Fitting a minibinder to a bacterial helix-turn-helix protein

The site on this target, a bacterial helix-turn-helix domain-containing protein, mixes charged and polar side chains with aromatic and aliphatic ones. A binder has to cover the nonpolar surface without leaving the polar groups beside it cut off from water and short of partners. None of the binders described here has been made or assayed, so every structure and every effect on binding is a prediction.

Target sequence: RRHHPKNEPLMTDIRANEIATMLDKLMQEKSSYLDPDLTLATLSRKLCIPAKQISIAINLVHQKNISRVINDYRIEYAKRALLTSDESITQIMMSSGFQTKSNFNREFSRITGMTPTAFRKQYEGENKSNLNCST

Starting binder, 80 residues: QLTLEEKALINFQAYQAYYEAKLILELKKKDPGRAKRVARKLKRYYRYELERTKNKRFKEILRAFFRILDFILKGKPPKQ

Backbone model:
């Protein structure tokens, strides 16, 4: 999102919003972000839209690259999986579409400000969060 | 006045809350104790989101979800 050259023959706002909406629908309804092999090329084939146009549209609409959009969806899923299951952090990382713990932990921390373990512990139903009564 | 990104996030979170409600109601049939523990976690998580969000529609969706979570936690909802 460093350059917005107004004089270049860029995609219209209507077309960019259309592509972004198609992508978001694919992510939301098909959970495509869970596929660890998801790439811009895969999305291009699934949407029948040239990869460059997807990249341009996402940058215009979300001010992100496609990897950031995919990882944002993956981490939002992982946050819920941490709360709704007893699966290990590694199992949740893999089911969220991440291939390495390093990448998962970095992205989780970037988005939430905490580790996956701390996040899960923060919402436990015991009196751990009620500290003013010397629990 | 929402951006497309904000609409997408709200829609995704609404899908997640709906799916989680179905998951917990099904879990209650098999393991009621675990269903209550999960419901407490989700209520704590979504209470934070309810306090933070400025979107009135999302607040209403979360309030409806809280009624489902309270049903699971209390075991017998008030009749309305």
């Amino acid at each position: 999102r460093r350059h917005h050259p107004k004089n270049e023959p860029l995609m219209t706002d209507i077309r960019a919003n259309e592509i972004a909406t198609m992508l978001d629908k694919l992510m939301q309804e098909k959970s495509s972000y869970l596929d660890p092999d998801l790439t811009l090329a895969t999305l291009s084939r699934k949407l029948c839209i040239p990869a460059k146009q997807i990249s341009i549209a996402i940058n215009l609409v979300h001010q992100k690259n496609i990897s950031r959009v995919i990882n944002d969806y993956r981490i939002e899923y992982a946050k819920r999986a941490l709360l709704t299951s007893d699966e290990s952090i590694t199992q949740i990382m893999m089911s969220s579409g991440f291939q390495t713990k390093s990448n998962f932990n970095r992205e989780f921390s970037r988005i939430t400000g905490m580790t996956p373990t701390a996040f899960r512990k923060q919402y436990e139903g015991e009196n751990k969060s009620n500290l003013n009564c010397s629990t | 006045q929402l951006t497309l990104e904000e609409k997408a996030l709200i829609n995704f979170q609404a899908y997640q809350a709906y799916y989680e409600a179905k998951l917990i109601l099904e879990l209650k049939k098999k393991d009621p104790g675990r269903a209550k523990r999960v419901a407490r976690k989700l209520k704590r998580y979504y209470r934070y989101e309810l306090e933070r969000t400025k979107n009135k529609r999302f607040k209403e969706i979360l309030r409806a979800f809280f009624r489902i979570l309270d049903f699971i936690l209390k075991g017998k909802p008030p009749k309305q």

The binder meets the target with two helices. Helix 1 runs from L4, against target N17 and V61, past F12, near target Q28 and Y73, to E20, which forms a salt bridge with target R80. Helix 2 lays V38, K41, L42, R44, Y45 and Y46 across a patch that includes target R80, L83, T84 and Y123. Each variant is built on the working design, the best sequence so far, and compared with it.

1. With F12Y/E20Q/K41W/R44H, predicted affinity falls sharply, and the starting sequence stays. The variant cannot be placed reliably, so only the old contacts offer clues. F12Y adds a hydroxyl among target Q28, Y33, Y73 and E76, while E20Q removes the charge paired with target R80. The other substitutions put rings where flexible side chains lay against target Y123. Any of these could contribute.

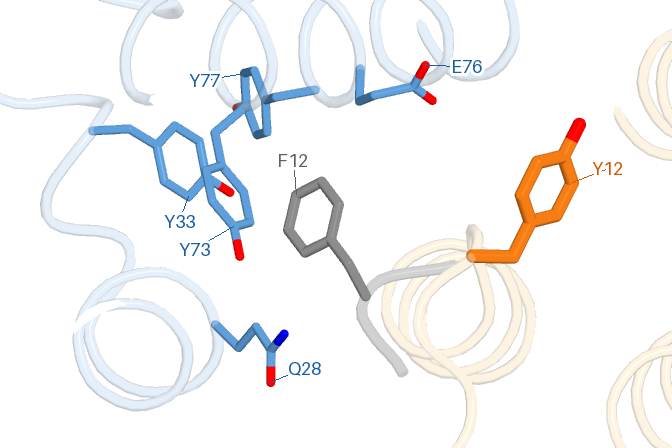
F12Y laid onto the earlier pose, with the old side chain gray, the new one orange and target Q28, Y33, Y73, E76 and Y77 blue. Each close-up shows one of several predicted models, with close polar atoms joined by dashes; a bond that most other predictions lack is treated as absent in the text.

2. L4V alone is predicted to bind far more weakly and is set aside. Leucine rests on target N17 and V61, and with the shorter, β-branched valine no dependable binding mode emerges. The starting interface may be too marginal to absorb even a small loss of packing at this end.

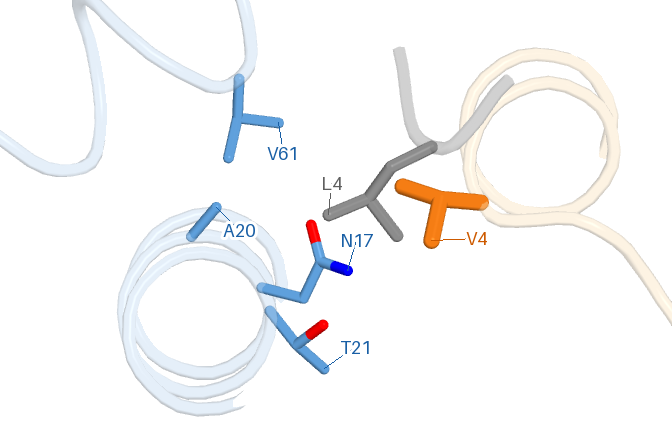
L4V laid onto the earlier pose, beside target N17, A20, T21 and V61.

3. L4V/E5A/Q16F/Y48F scores above the starting sequence and becomes the working design. V4 now holds the contacts that leucine made, so the cost of valine depends on its background. A5 gives up a salt bridge to target K64 and sits against target V61 and H62, and binder A8 loses its backbone hydrogen bond to target Q28. Where Q16 met only target R80, F16 also covers E76 and Y77, and F48 gains a contact with target Y123. The added aromatic packing plausibly outweighs the losses, though no single substitution can be credited.

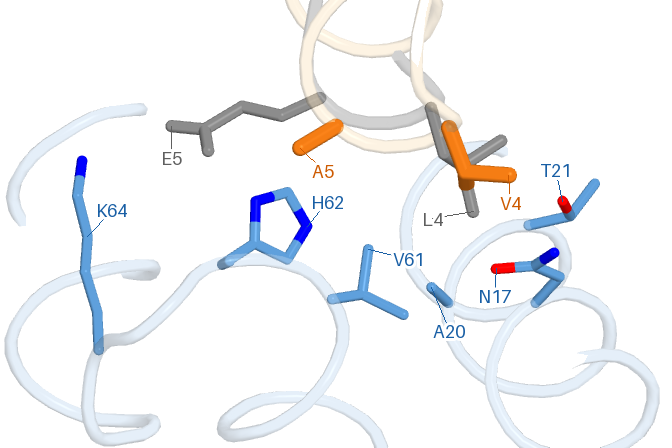
L4V and E5A with target N17, A20, T21, V61, H62 and K64.

4. I61L leaves predicted binding essentially unchanged and is not adopted. The position lies in helix 3, where neither isomer makes lasting contact with the target.

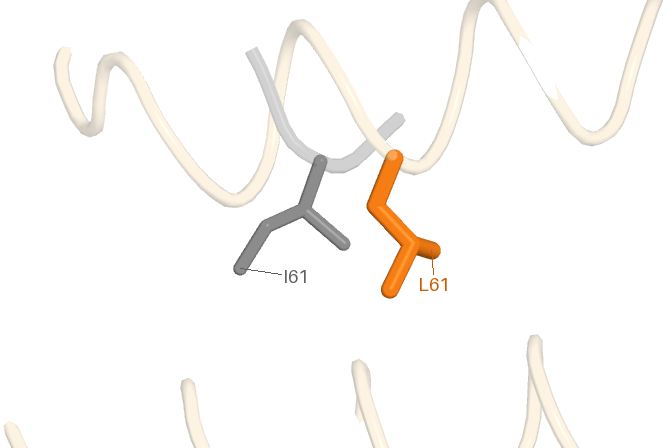
I61L, with no target residue near enough to draw.

5. On making A8I, the modelled interface improves, and the substitution is kept. Alanine in helix 1 touches only target D24, whereas isoleucine also reaches target A20 and H62. The larger nonpolar side chain probably fills space that a methyl group leaves open. The gain comes despite binder K41 losing its contact with target Y123.

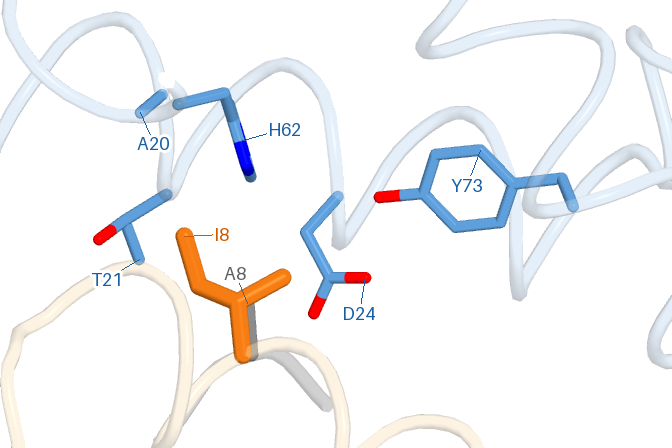
A8I among target A20, T21, D24, H62 and Y73.

6. F12N makes predicted binding stronger and joins the working design. Phenylalanine lies against target Q28, Y33, Y73 and E76. Asparagine retains the packing on Y73 and forms a hydrogen bond with Q28, suggesting that a small amide suits these fairly polar surroundings. Farther away, binder L23 meets target T84 and binder K41 regains target Y123, so some of the benefit may come from the whole binder settling differently.

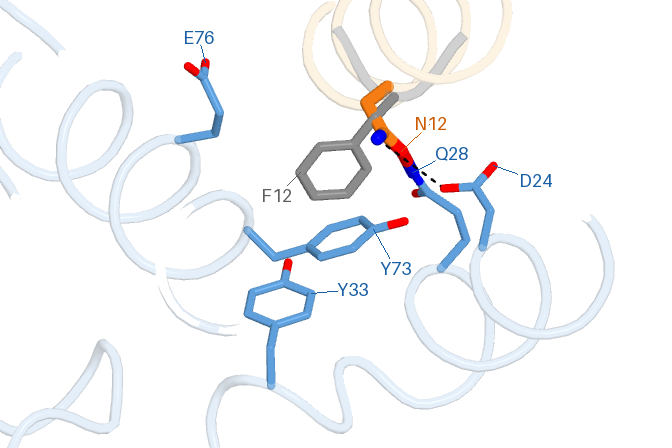
F12N with target D24, Q28, Y33, Y73 and E76.

7. Y15K/R40N/E60R scores far below the working design and is dropped. In helix 1, Y15 rests on target Q28 and hydrogen-bonds to its backbone, whereas lysine only grazes it. Packing is also lost between binder F16 and target Y77, and between binder Y45 and target R80. Binder positions 40 and 60 have no stable target contact before or after, which makes Y15K the likeliest cause, although it is not tested alone.

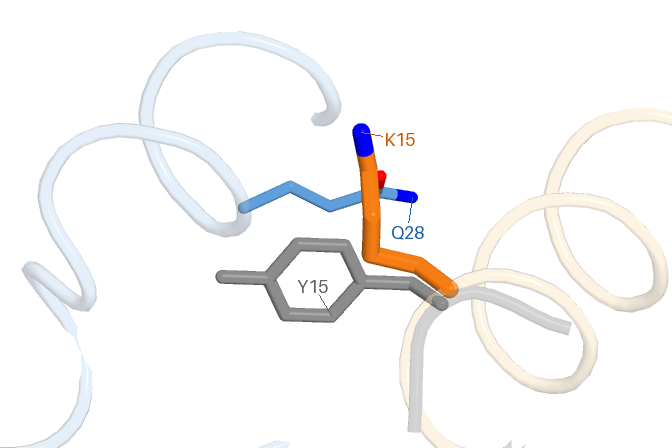
Y15K next to target Q28.

8. With L9H, predicted affinity holds about level, so L9 remains. Neither side chain at this helix 1 position engages the target consistently. Binder Q13 picks up a hydrogen bond to target R80, but an extra contact in a model need not bring a net gain.

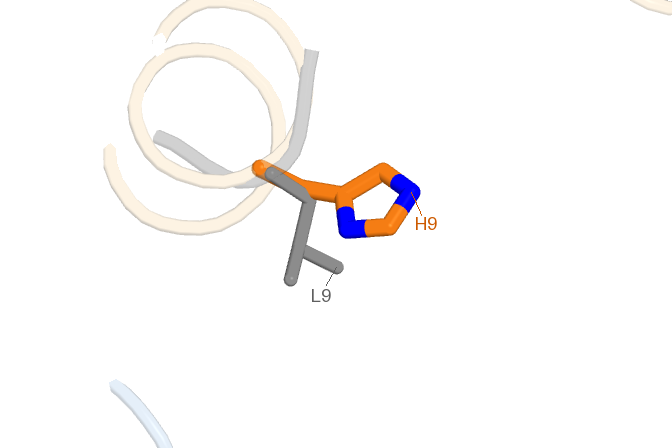
L9H, with no target residue within drawing range.

9. I8W makes predicted binding much weaker, and isoleucine stays. I8 fits against target A20 and D24, while the tryptophan variant finds no well-defined position on the target. Taken together, alanine, isoleucine and tryptophan suggest a space of limited size, with room for a branched aliphatic group but probably not for an indole.

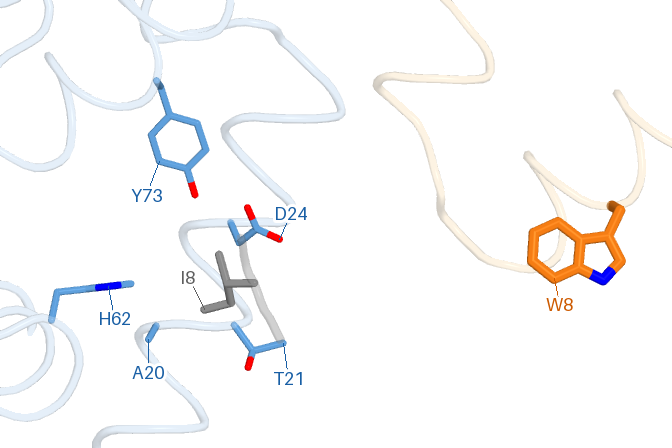
I8W laid onto the earlier pose, among target A20, T21, D24, H62 and Y73.

10. Under L23I the modelled interface deteriorates, and leucine is retained. L23 in helix 1 touches target T84, a contact that isoleucine fails to hold. The two have the same volume, but isoleucine branches closer to the backbone, so shape is the likely difference.

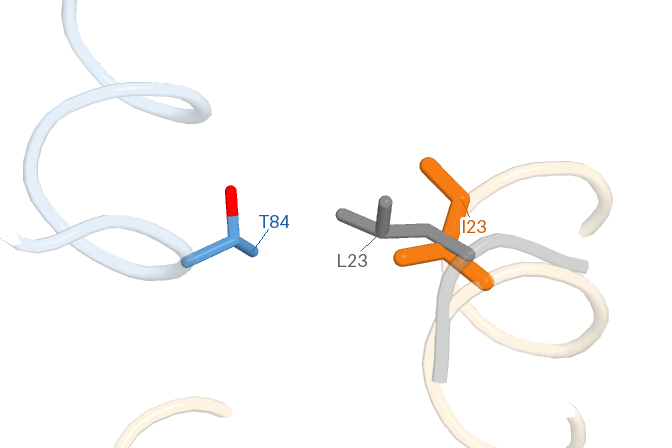
L23I near target T84.

11. N12M/E20Y/L23I/V38A scores about the same as the working design and is not carried forward. M12 trades the hydrogen bond with target Q28 for contact with target E76, keeping Y73. I23 again misses target T84, although A38 still reaches it. Y20 gives up the salt bridge but spreads over target Y77, R80, A81 and T84 and hydrogen-bonds to the Y77 backbone. Elsewhere, binder Q13 and Y15 gain hydrogen bonds, and binder Y45 loses packing on target R80. Gains and losses appear to cancel.

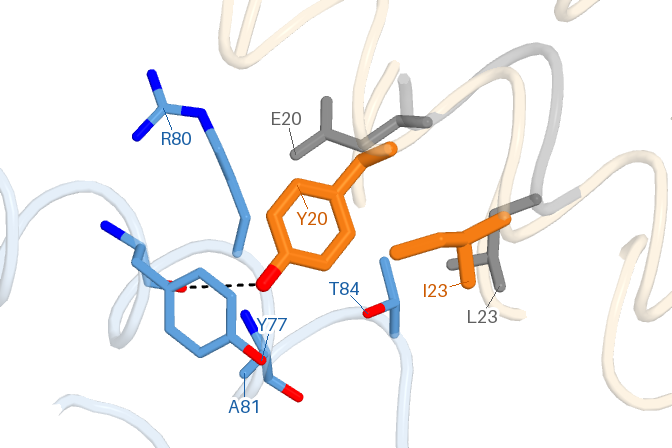
E20Y and L23I with target Y77, R80, A81 and T84.

12. For V4F/K41E/Y45S, predicted affinity falls steeply, and none is kept. No trustworthy complex emerges. In the working design, Y45 hydrogen-bonds to target K79 and R80 and nestles against target L83, F119 and Y123, a span that serine cannot cover. That loss is a natural suspect, but the variant also adds bulk beside target N17 and reverses a charge beside target Y123.

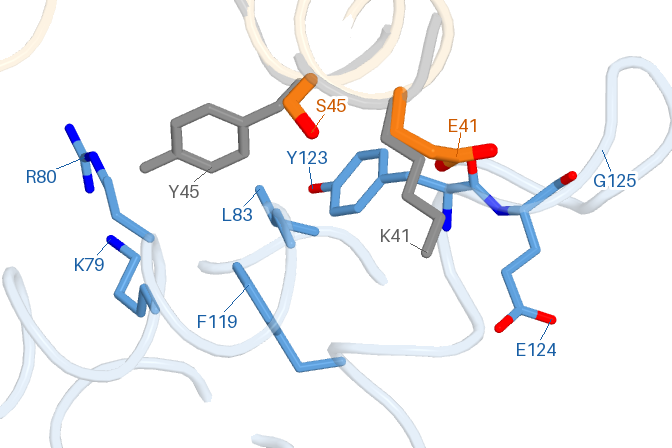
Y45S and K41E laid onto the earlier pose, with target K79, R80, L83, F119, Y123, E124 and G125.

13. Q13E/Y15K/E20G/L42F is predicted to bind much more weakly and is discarded. Its placement is uncertain, and several causes are possible. Y15K again removes the ring on target Q28. E20G deletes the salt bridge to target R80 and may loosen helix 1, since glycine favors helices poorly. L42F could crowd target L83 and T84, while Q13E alters a residue that only brushes target R80.

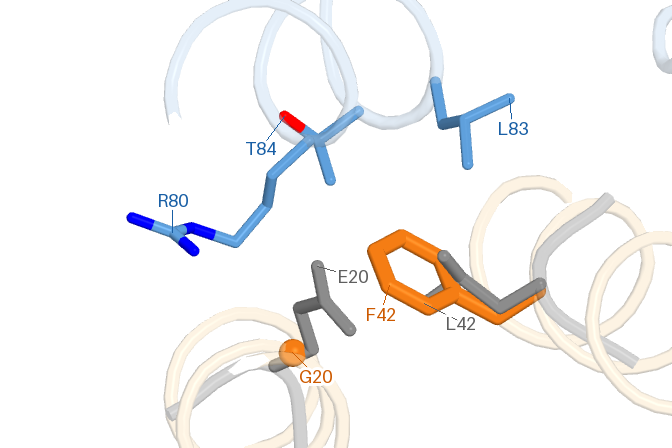
L42F and E20G with target R80, L83 and T84.

14. Y45W scores far below the working design, which keeps its tyrosine. This substitution alone leaves the binder without a reliable fit. Tryptophan is aromatic too, but it is wider and has no hydroxyl. It probably cannot reproduce both the packing among target L83, F119 and Y123 and the hydrogen bonds to target K79 and R80.

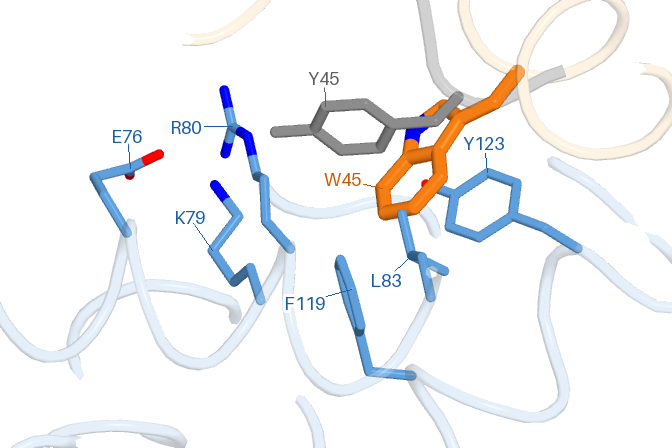
Y45W laid onto the earlier pose, among target E76, K79, R80, L83, F119 and Y123.

15. With V4R/L23M/Y45I/Y46M, predicted binding is far weaker, and the working design stands. The variant has no convincing bound arrangement. Replacing both helix 2 tyrosines removes side chains that hydrogen-bond to target R80, and the other substitutions change the residues on target N17 and T84. The result fits a need for Y45 without isolating it.

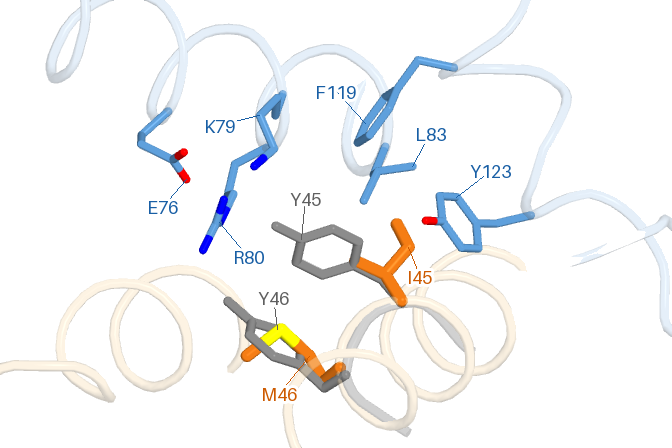
Y45I and Y46M laid onto the earlier pose, with target E76, K79, R80, L83, F119 and Y123.

16. With R40N/L50M/P78D, predicted affinity rises, and all three are adopted. Binder positions 40 and 50 lie in helix 2 and position 78 in a loop, and none holds a target contact before or after. Elsewhere, binder Q13 gains hydrogen bonds to target E76 and R80, and binder F48 returns to target Y123. Binder E20 loses packing on target R80 but keeps the salt bridge. The effect seems indirect, and the contacts do not settle its cause, since the same Q13 bonds appear in variant 11 with no net gain.

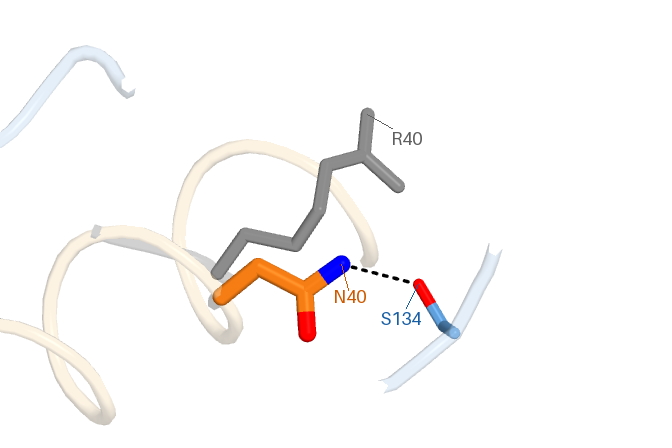
R40N with target S134.

Variant 16 is the best design overall. It carries L4V/E5A/A8I/F12N/Q16F/R40N/Y48F/L50M/P78D, has a confidently modelled interface, and is predicted to bind far more tightly than the starting binder.

Final sequence: QLTVAEKILINNQAYFAYYEAKLILELKKKDPGRAKRVANKLKRYYRFEMERTKNKRFKEILRAFFRILDFILKGKPDKQ

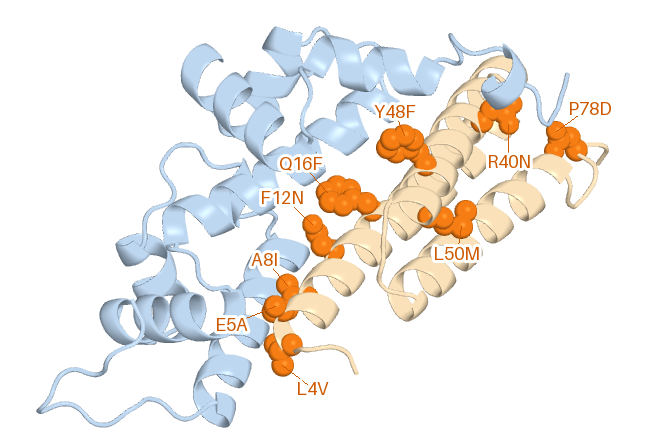
The whole final complex, with the target pale blue, the binder pale orange and side chains that differ from the start as orange spheres.

Along binder helix 1, the predictions favor a mix of nonpolar and polar side chains. Position 8 does best with a medium aliphatic residue against target A20, D24 and H62, and position 12 with a small amide that hydrogen-bonds to target Q28. Leucine at 23 reaches target T84. Aromatic rings at 15, on target Q28, and at 16, across target E76, Y77 and R80, also look useful, although that evidence comes from combined substitutions.

On helix 2, the clearest predicted preference is for tyrosine at 45, which combines hydrogen bonding to target K79 with packing on target L83, F119 and Y123. Binder V38, K41, L42, R44 and F48 cover the neighboring surface, while binder Q13, E20 and Y46 surround target R80 with polar partners.

The predictions disfavor tryptophan at binder positions 8 and 45, and isoleucine alone at 23. Every variant that replaces Y15 or Y45 fares much worse, and valine at 4 is tolerated only alongside other substitutions. Overall, the models favor side chains that match the local shape and polarity of this surface, with bulk added only where there is room.